# Design review: a nanobody against a bacterial DsrE family protein

The target is a bacterial DsrE family protein: MDGQHLHILWTNADPVVFDKMVLMYAVNSLVRGWWEKVTVILWGETSRLAAADPAVKERIVLAMEQGVKFSACITCAKELGVEQALRDMGLEVISWGPPLTELLKTRAPLLTV

The starting nanobody, numbered sequentially along its chain, is: QVQLQESGGGLVQPGGSLRLSCAASGFTDGILIMYWVRQAPEKGLEWVSTIIVDSGATYYKESVKGRFTVSRDNAKNTLYLQMNSLKPEDAAQYYCATTTETESGELEYYRGQGTQVTVSS

A model of the two together, with the target as the first chain:
Amino acid sequence: MDGQHLHILWTNADPVVFDKMVLMYAVNSLVRGWWEKVTVILWGETSRLAAADPAVKERIVLAMEQGVKFSACITCAKELGVEQALRDMGLEVISWGPPLTELLKTRAPLLTV
Amino acid sequence: QVQLQESGGGLVQPGGSLRLSCAASGFTDGILIMYWVRQAPEKGLEWVSTIIVDSGATYYKESVKGRFTVSRDNAKNTLYLQMNSLKPEDAAQYYCATTTETESGELEYYRGQGTQVTVSS
């Protein structure tokens, strides 16, 4: 089952990269049945982008309605001052150091953008 | 004219069951998925369950897994949600939704008007 769960580590905060690559692949791959689960991990400036840009926020909320999971690293979110804003949007906010390490060590499906 | 028409909501006691239906009509684009989302008062929309039209595969939010079953009538383009062992936290407006593909490959999202589920003792 883990082989059917895609994680996308999303670090590039360019809104066009988000819209035309990250979101496009995450939503299409889920709705077309290429993956059972898709989780987008926000780490770094993408946490600020998601909290601050109304268009990005709206697209994230819609994608979550379509079943894509969005999860941000709590340490980064706190340091950038956006933790509560991300939680208010419905994002999971957790420590991602250990889970990312496990994904890497087990060679789980992980796309870094 | 595309339409998603939900029905089957109502008032039930905790532990009870309901079956929601959603009739989809007027779609000329390819329907890729059909799914249920819900909204409790003063909260945002929350994804509940998906069925992939092509494969029939189903997926569920963890908190409803084992209690809810999504299914689709092959002949009628009708989506169902069987909800068993209902809890107060399941009370919400339930919406049927779909994502379609246009001829150009663009995705379009549609959501119906919703049907109310109330769980109270």

All structures and outcomes here are computed predictions, and none is confirmed by experiment.

## Candidate 1: Leu32 to Asn

The template, meaning the best design so far, is initially the starting nanobody, whose CDR1 Leu32 rests against target Arg32. Replacing it with Asn is expected to weaken binding, so the template stands. No reliable binding pose emerges, but a polar amide may suit the arginine's hydrocarbon stem less well.

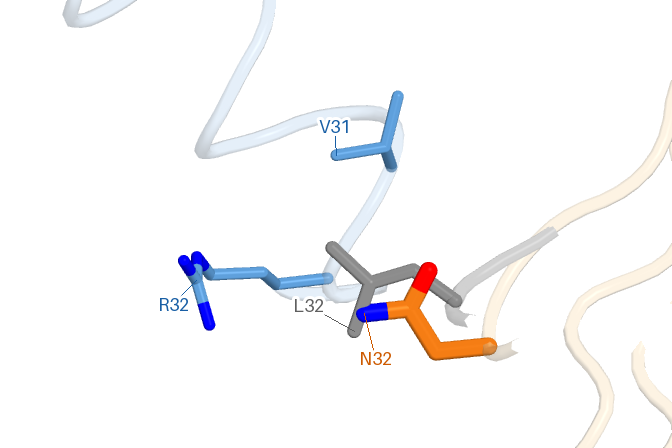
Leu32 to Asn, overlaid on the template's pose near target Val31 and Arg32, with the old side chain gray, the new one orange and target residues blue. Here and below, any dashes link polar atoms that lie close in one sampled model; the text goes by what most predictions agree on, which may be fewer bonds.

## Candidate 2: Ile33 to Phe and Tyr59 to Gly

Ile33 in CDR1 touches target Val31, and Tyr59 in CDR2 lies against target Glu36. Versus the template, this candidate is predicted to be the weaker binder. Its placement is uncertain, and either crowding by Phe or loss of the tyrosine ring could be responsible.

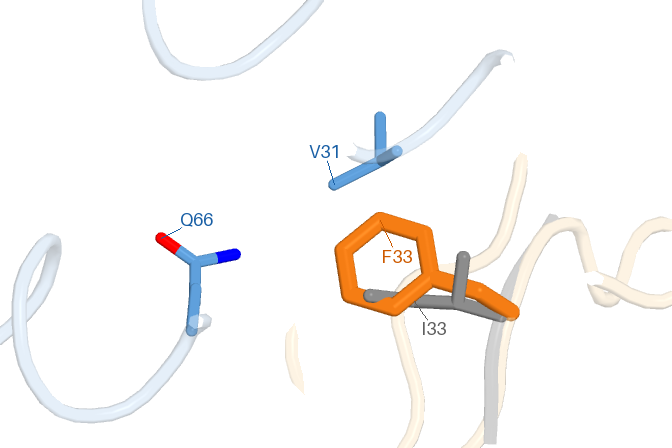
Ile33 to Phe on the template's pose, with target Val31 and Gln66.

## Candidate 3: Leu32 to Asp

This replacement puts an acid where binder Leu32 meets target Arg32. Taken on its own, it appears in the prediction to disfavor binding. The model offers no dependable contacts. As with Asn, lost nonpolar surface may matter, even with an opposite charge nearby.

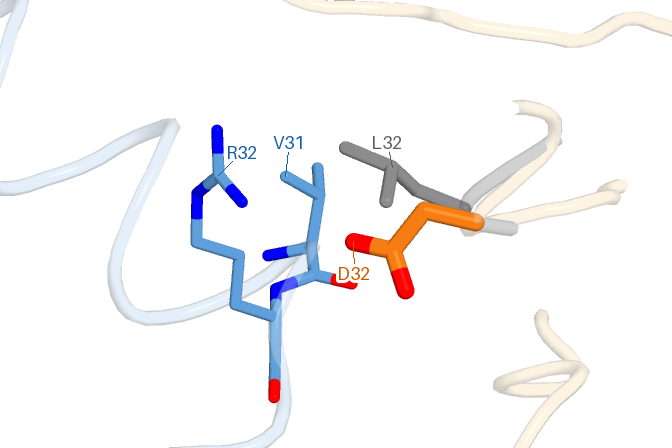
Leu32 to Asp on the template's pose, with target Val31 and Arg32.

## Candidate 4: Ile33 to Leu

Binder Ile33 sits against target Val31. If Leu is introduced here, binding is predicted to weaken. The complex is poorly defined, but since both side chains are nonpolar and equal in size, the position of the branch probably matters.

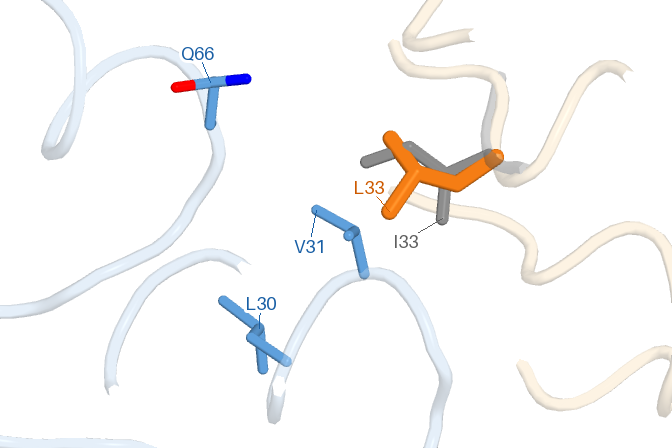
Ile33 to Leu on the template's pose, with target Leu30, Val31 and Gln66.

## Candidate 5: Tyr35 to Trp

Tyr35 in CDR1 leans on target Gln66. The replacement with Trp is expected to weaken binding. Its new contacts are unresolved, though the double ring may be too large for the space.

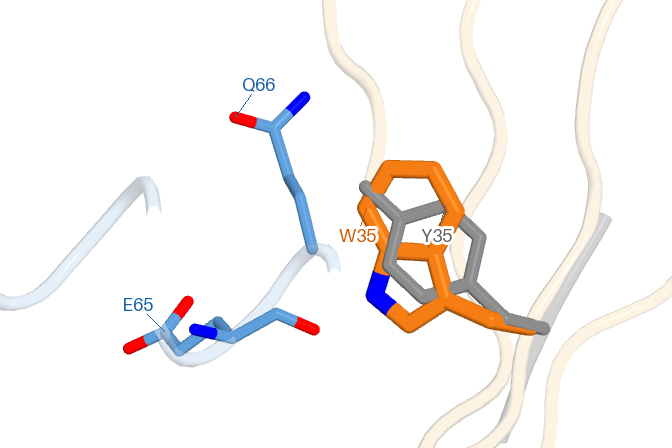
Tyr35 to Trp on the template's pose, with target Glu65 and Gln66.

## Candidate 6: Gly105 to Gln and Leu107 to Ser

In CDR3, Gly105 grazes target Arg32 and Leu107 contacts target Asn28. Against the template, the pair is modelled as the weaker binder, with no trustworthy pose. Gln may restrict the loop's shape, or Ser may offer too little packing surface.

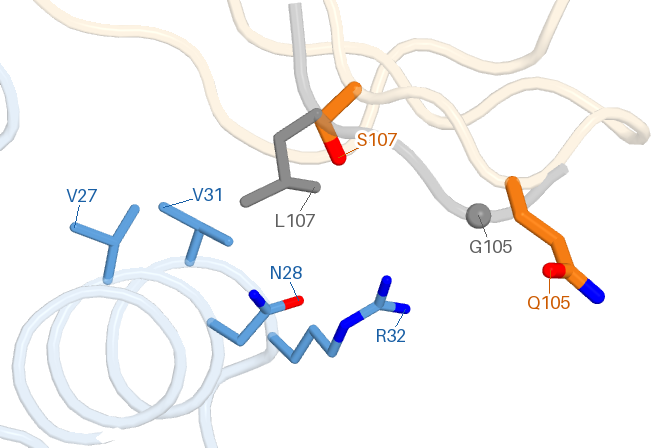
Gly105 to Gln and Leu107 to Ser on the template's pose, with target Val27, Asn28, Val31 and Arg32.

## Candidate 7: Leu107 to Lys and Tyr109 to Leu

Binder Leu107 touches target Asn28, while Tyr109, also in CDR3, lies against target Leu62 and Gln66 and hydrogen-bonds to target Glu65. Taken together, the replacements are predicted to disfavor binding. The bound arrangement is unclear. Lys might be repelled by target Arg32, but its effect is not isolated.

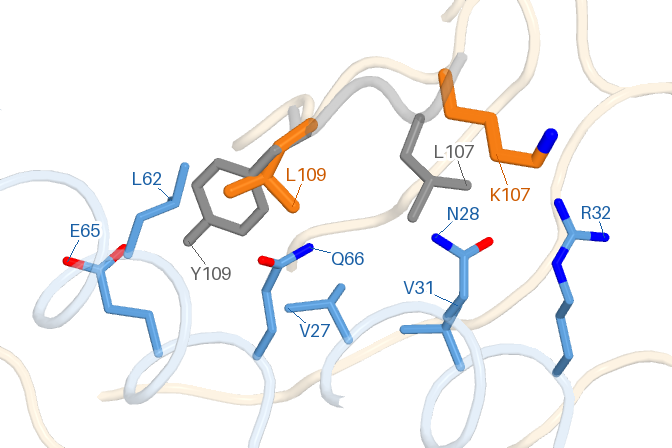
Leu107 to Lys and Tyr109 to Leu on the template's pose, with target residues including Asn28, Arg32, Glu65 and Gln66.

## Candidate 8: Leu32 to Ile and Tyr35 to Trp

Binder Leu32 and Tyr35 contact target Arg32 and Gln66, respectively. If both replacements are introduced, binding is expected to weaken, and the starting design remains the template. The pose is unreliable. Trp35, already unfavorable alone, could be explanation enough.

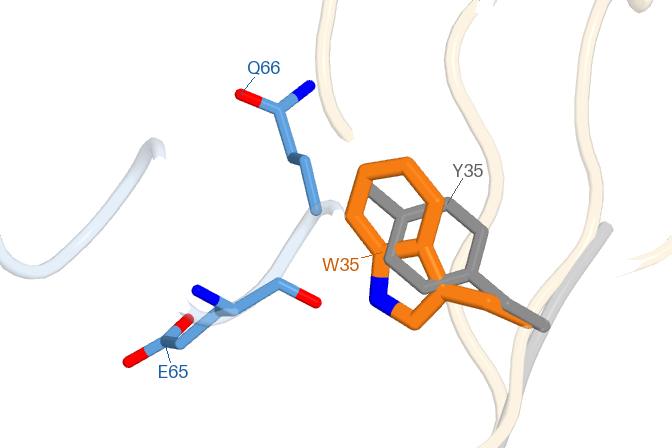
Tyr35 to Trp on the template's pose, with target Glu65 and Gln66.

## Candidate 9: Tyr109 to Thr

Binder Tyr109 spans target Leu62 and Gln66, with a hydrogen bond to target Glu65. The replacement with Thr is expected to improve binding greatly, and this candidate becomes the template.

Thr109 only brushes target Gln66, which framework Trp47 now also contacts. Binder Leu32 leaves target Arg32, and framework Val37 leaves target Glu65. These contacts do not readily explain so large a gain. Removing the bulky ring may let the nanobody settle better against the helix.

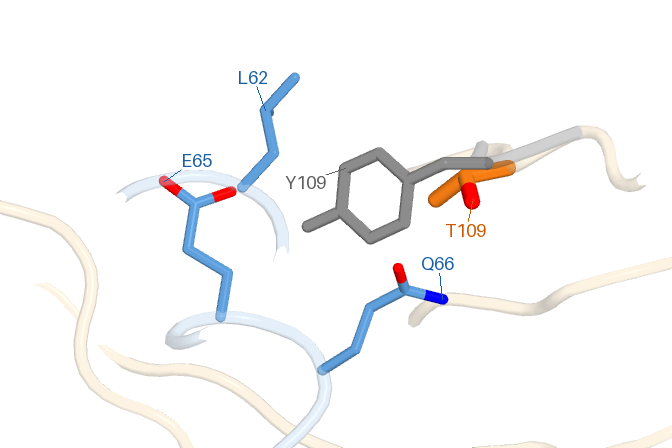
Tyr109 to Thr, with target Leu62, Glu65 and Gln66.

## Candidate 10: Tyr59 to Leu and Thr109 to Ile

Binder Tyr59 rests on target Glu36, and binder Thr109 just reaches target Gln66. Versus the template, this candidate is predicted to be the stronger binder, and both replacements carry forward.

Leu59 keeps the contact with target Glu36, while Ile109 sits more fully against target Gln66. Ile branches like Thr but adds nonpolar surface, which may fill the space without a ring's bulk. Neither replacement is tested alone, so the gain belongs to the pair.

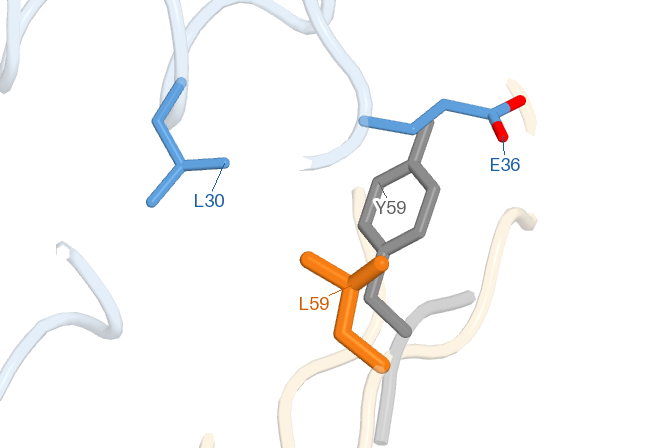
Tyr59 to Leu, with target Leu30 and Glu36.

## Candidate 11: Leu107 to Tyr

In the new template, Leu107 lies against target Val31. On its own, Tyr is predicted to disfavor binding, so Leu stays. Tyr107 nevertheless contacts target Val27, Asn28 and Val31 and hydrogen-bonds to target Asn28 and Arg32. Those contacts leave the loss unexplained, although new hydrogen bonds may not repay the cost of displacing water.

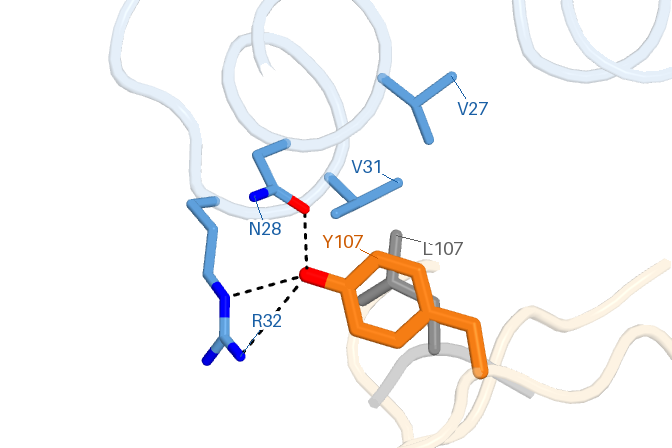
Leu107 to Tyr, with target Val27, Asn28, Val31 and Arg32.

## Candidate 12: Ile33 to Tyr

Binder Ile33 still touches target Val31. If Tyr takes its place, binding is predicted to weaken sharply, and the model cannot place the nanobody with confidence. Together with the Leu and Phe candidates, this suggests a close fit to isoleucine's shape.

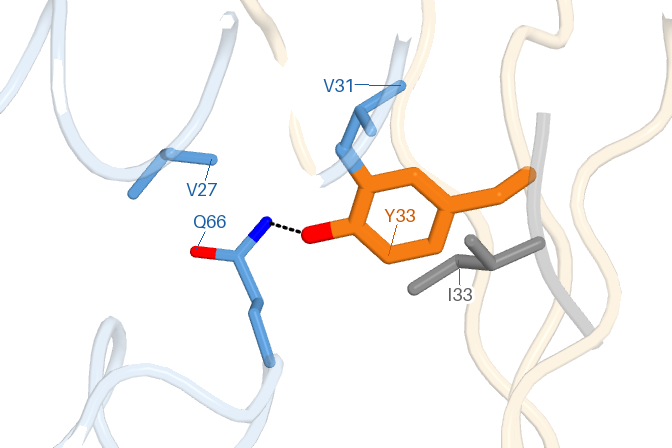
Ile33 to Tyr, with target Val27, Val31 and Gln66.

## Candidate 13: Tyr35 to His and Gly105 to Asp

Binder Tyr35 contacts target Gln66, and the backbone of binder Gly105 now hydrogen-bonds to target Arg32. These replacements are expected to weaken binding greatly. No dependable pose results. His may underfill the tyrosine's space, or Asp may distort a turn that needs glycine's flexibility.

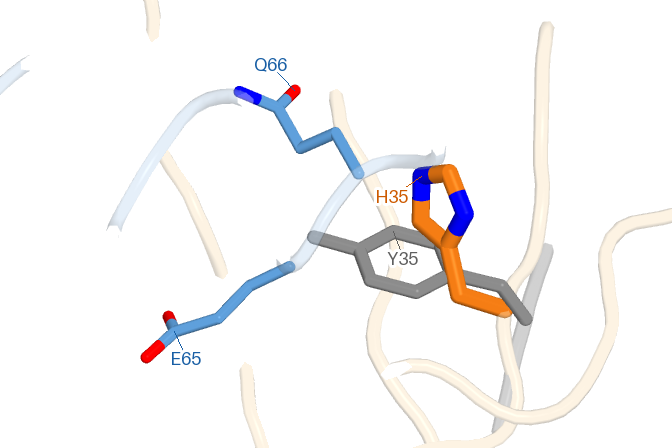
Tyr35 to His on the template's pose, with target Glu65 and Gln66.

## Candidate 14: Thr99 to His and Leu107 to Gly

In CDR3, Thr99 hydrogen-bonds to target Gln66 and Leu107 touches target Val31. Beside the template, this candidate is modelled as a much weaker binder, with uncertain contacts. Gly removes a nonpolar side chain and His may be too large to keep the hydrogen bond, so either could contribute.

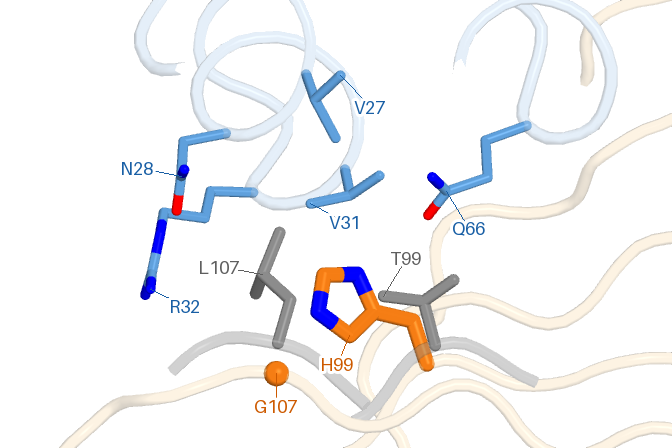
Thr99 to His and Leu107 to Gly on the template's pose, with target residues including Val31 and Gln66.

## Candidate 15: Leu32 to Asn

Asn is tried again, now that binder Leu32 rests on target Val31. Taken alone, it appears in the prediction to disfavor binding strongly. The pose is again unreliable, but losses in both templates suggest that this position needs nonpolar surface.

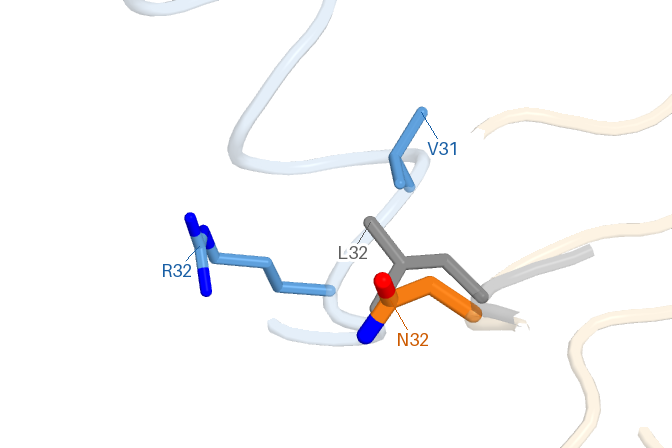
Leu32 to Asn, with target Val31 and Arg32.

## Candidate 16: Thr99 to Asn and Glu101 to Gln

Binder Thr99 hydrogen-bonds to target Gln66, and Glu101 in CDR3 forms a salt bridge with target Arg32. If both amides are introduced, binding is expected to weaken greatly.

Each amide hydrogen-bonds to its predecessor's partner, but the charge pairing is gone and binder Leu107 loses contact with target Val31. The missing salt bridge is a plausible cause, though Asn99 could also shift the loop.

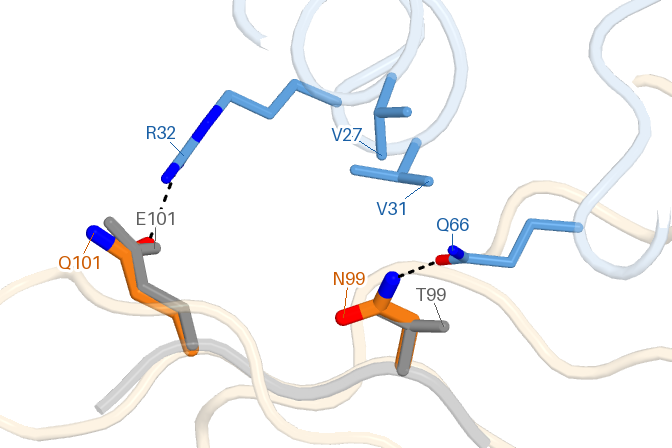
Thr99 to Asn and Glu101 to Gln, with target Val27, Val31, Arg32 and Gln66.

## Candidate 17: Leu32 to Ile and Leu107 to Lys

Both binder leucines touch target Val31. The replacements are expected to weaken binding severely, leaving the template unchanged. There is no convincing pose to inspect. Lys would bring a positive charge near a nonpolar contact and target Arg32, while Ile's different branching may also fit poorly.

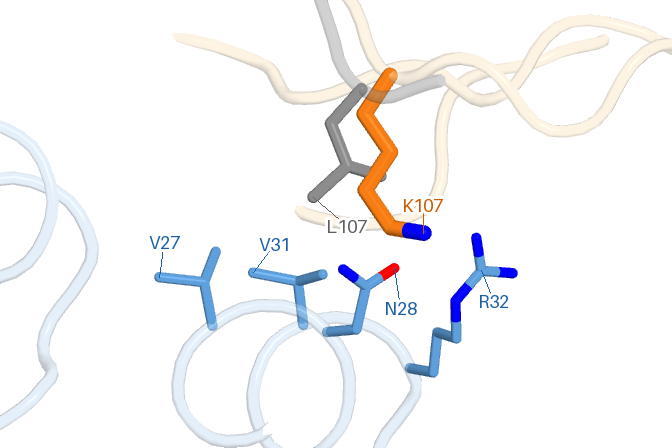
Leu107 to Lys on the template's pose, with target Val27, Asn28, Val31 and Arg32.

## The resulting design: Tyr59 to Leu and Tyr109 to Ile

Candidate 10 is the best overall. It is predicted to bind far better than the starting nanobody, with moderate confidence in its modelled interface.

Its sequence is: QVQLQESGGGLVQPGGSLRLSCAASGFTDGILIMYWVRQAPEKGLEWVSTIIVDSGATLYKESVKGRFTVSRDNAKNTLYLQMNSLKPEDAAQYYCATTTETESGELEIYRGQGTQVTVSS

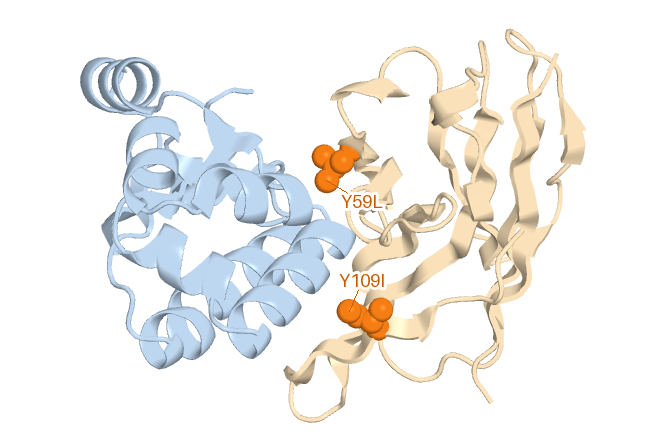
The whole final complex, with the target pale blue, the binder pale orange, and binder Leu59 and Ile109 as orange spheres.

## What this target wants from a binder

Around target Val31, the predictions favor aliphatic side chains: binder Leu32, Ile33 and Leu107. The adjacent target Arg32 takes a salt bridge from binder Glu101 and a backbone hydrogen bond from binder Gly105, though both binder positions are tested only in paired replacements.

At target Gln66, the favored arrangement combines the binder's Tyr35 ring, a hydrogen bond from Thr99 and a compact, branched residue at 109, where Tyr to Thr gives the one large isolated gain. Framework Leu45 and Trp47, neither of them varied, cover target Glu65. In CDR2, Ile52 and Leu59 meet target loop residues Gly33 and Glu36.

On the binder, single replacements argue against Asn or Asp at 32, Leu or Tyr at 33, Trp at 35 and Tyr at 107. Paired replacements caution, less firmly, against Lys or very small residues at 107, larger residues at 99, a side chain at 105 and neutralizing Glu101. Extra contacts are a poor guide here: Tyr at either 107 or 109 reaches more of the target than the smaller residue it is compared with, yet is predicted to bind less well.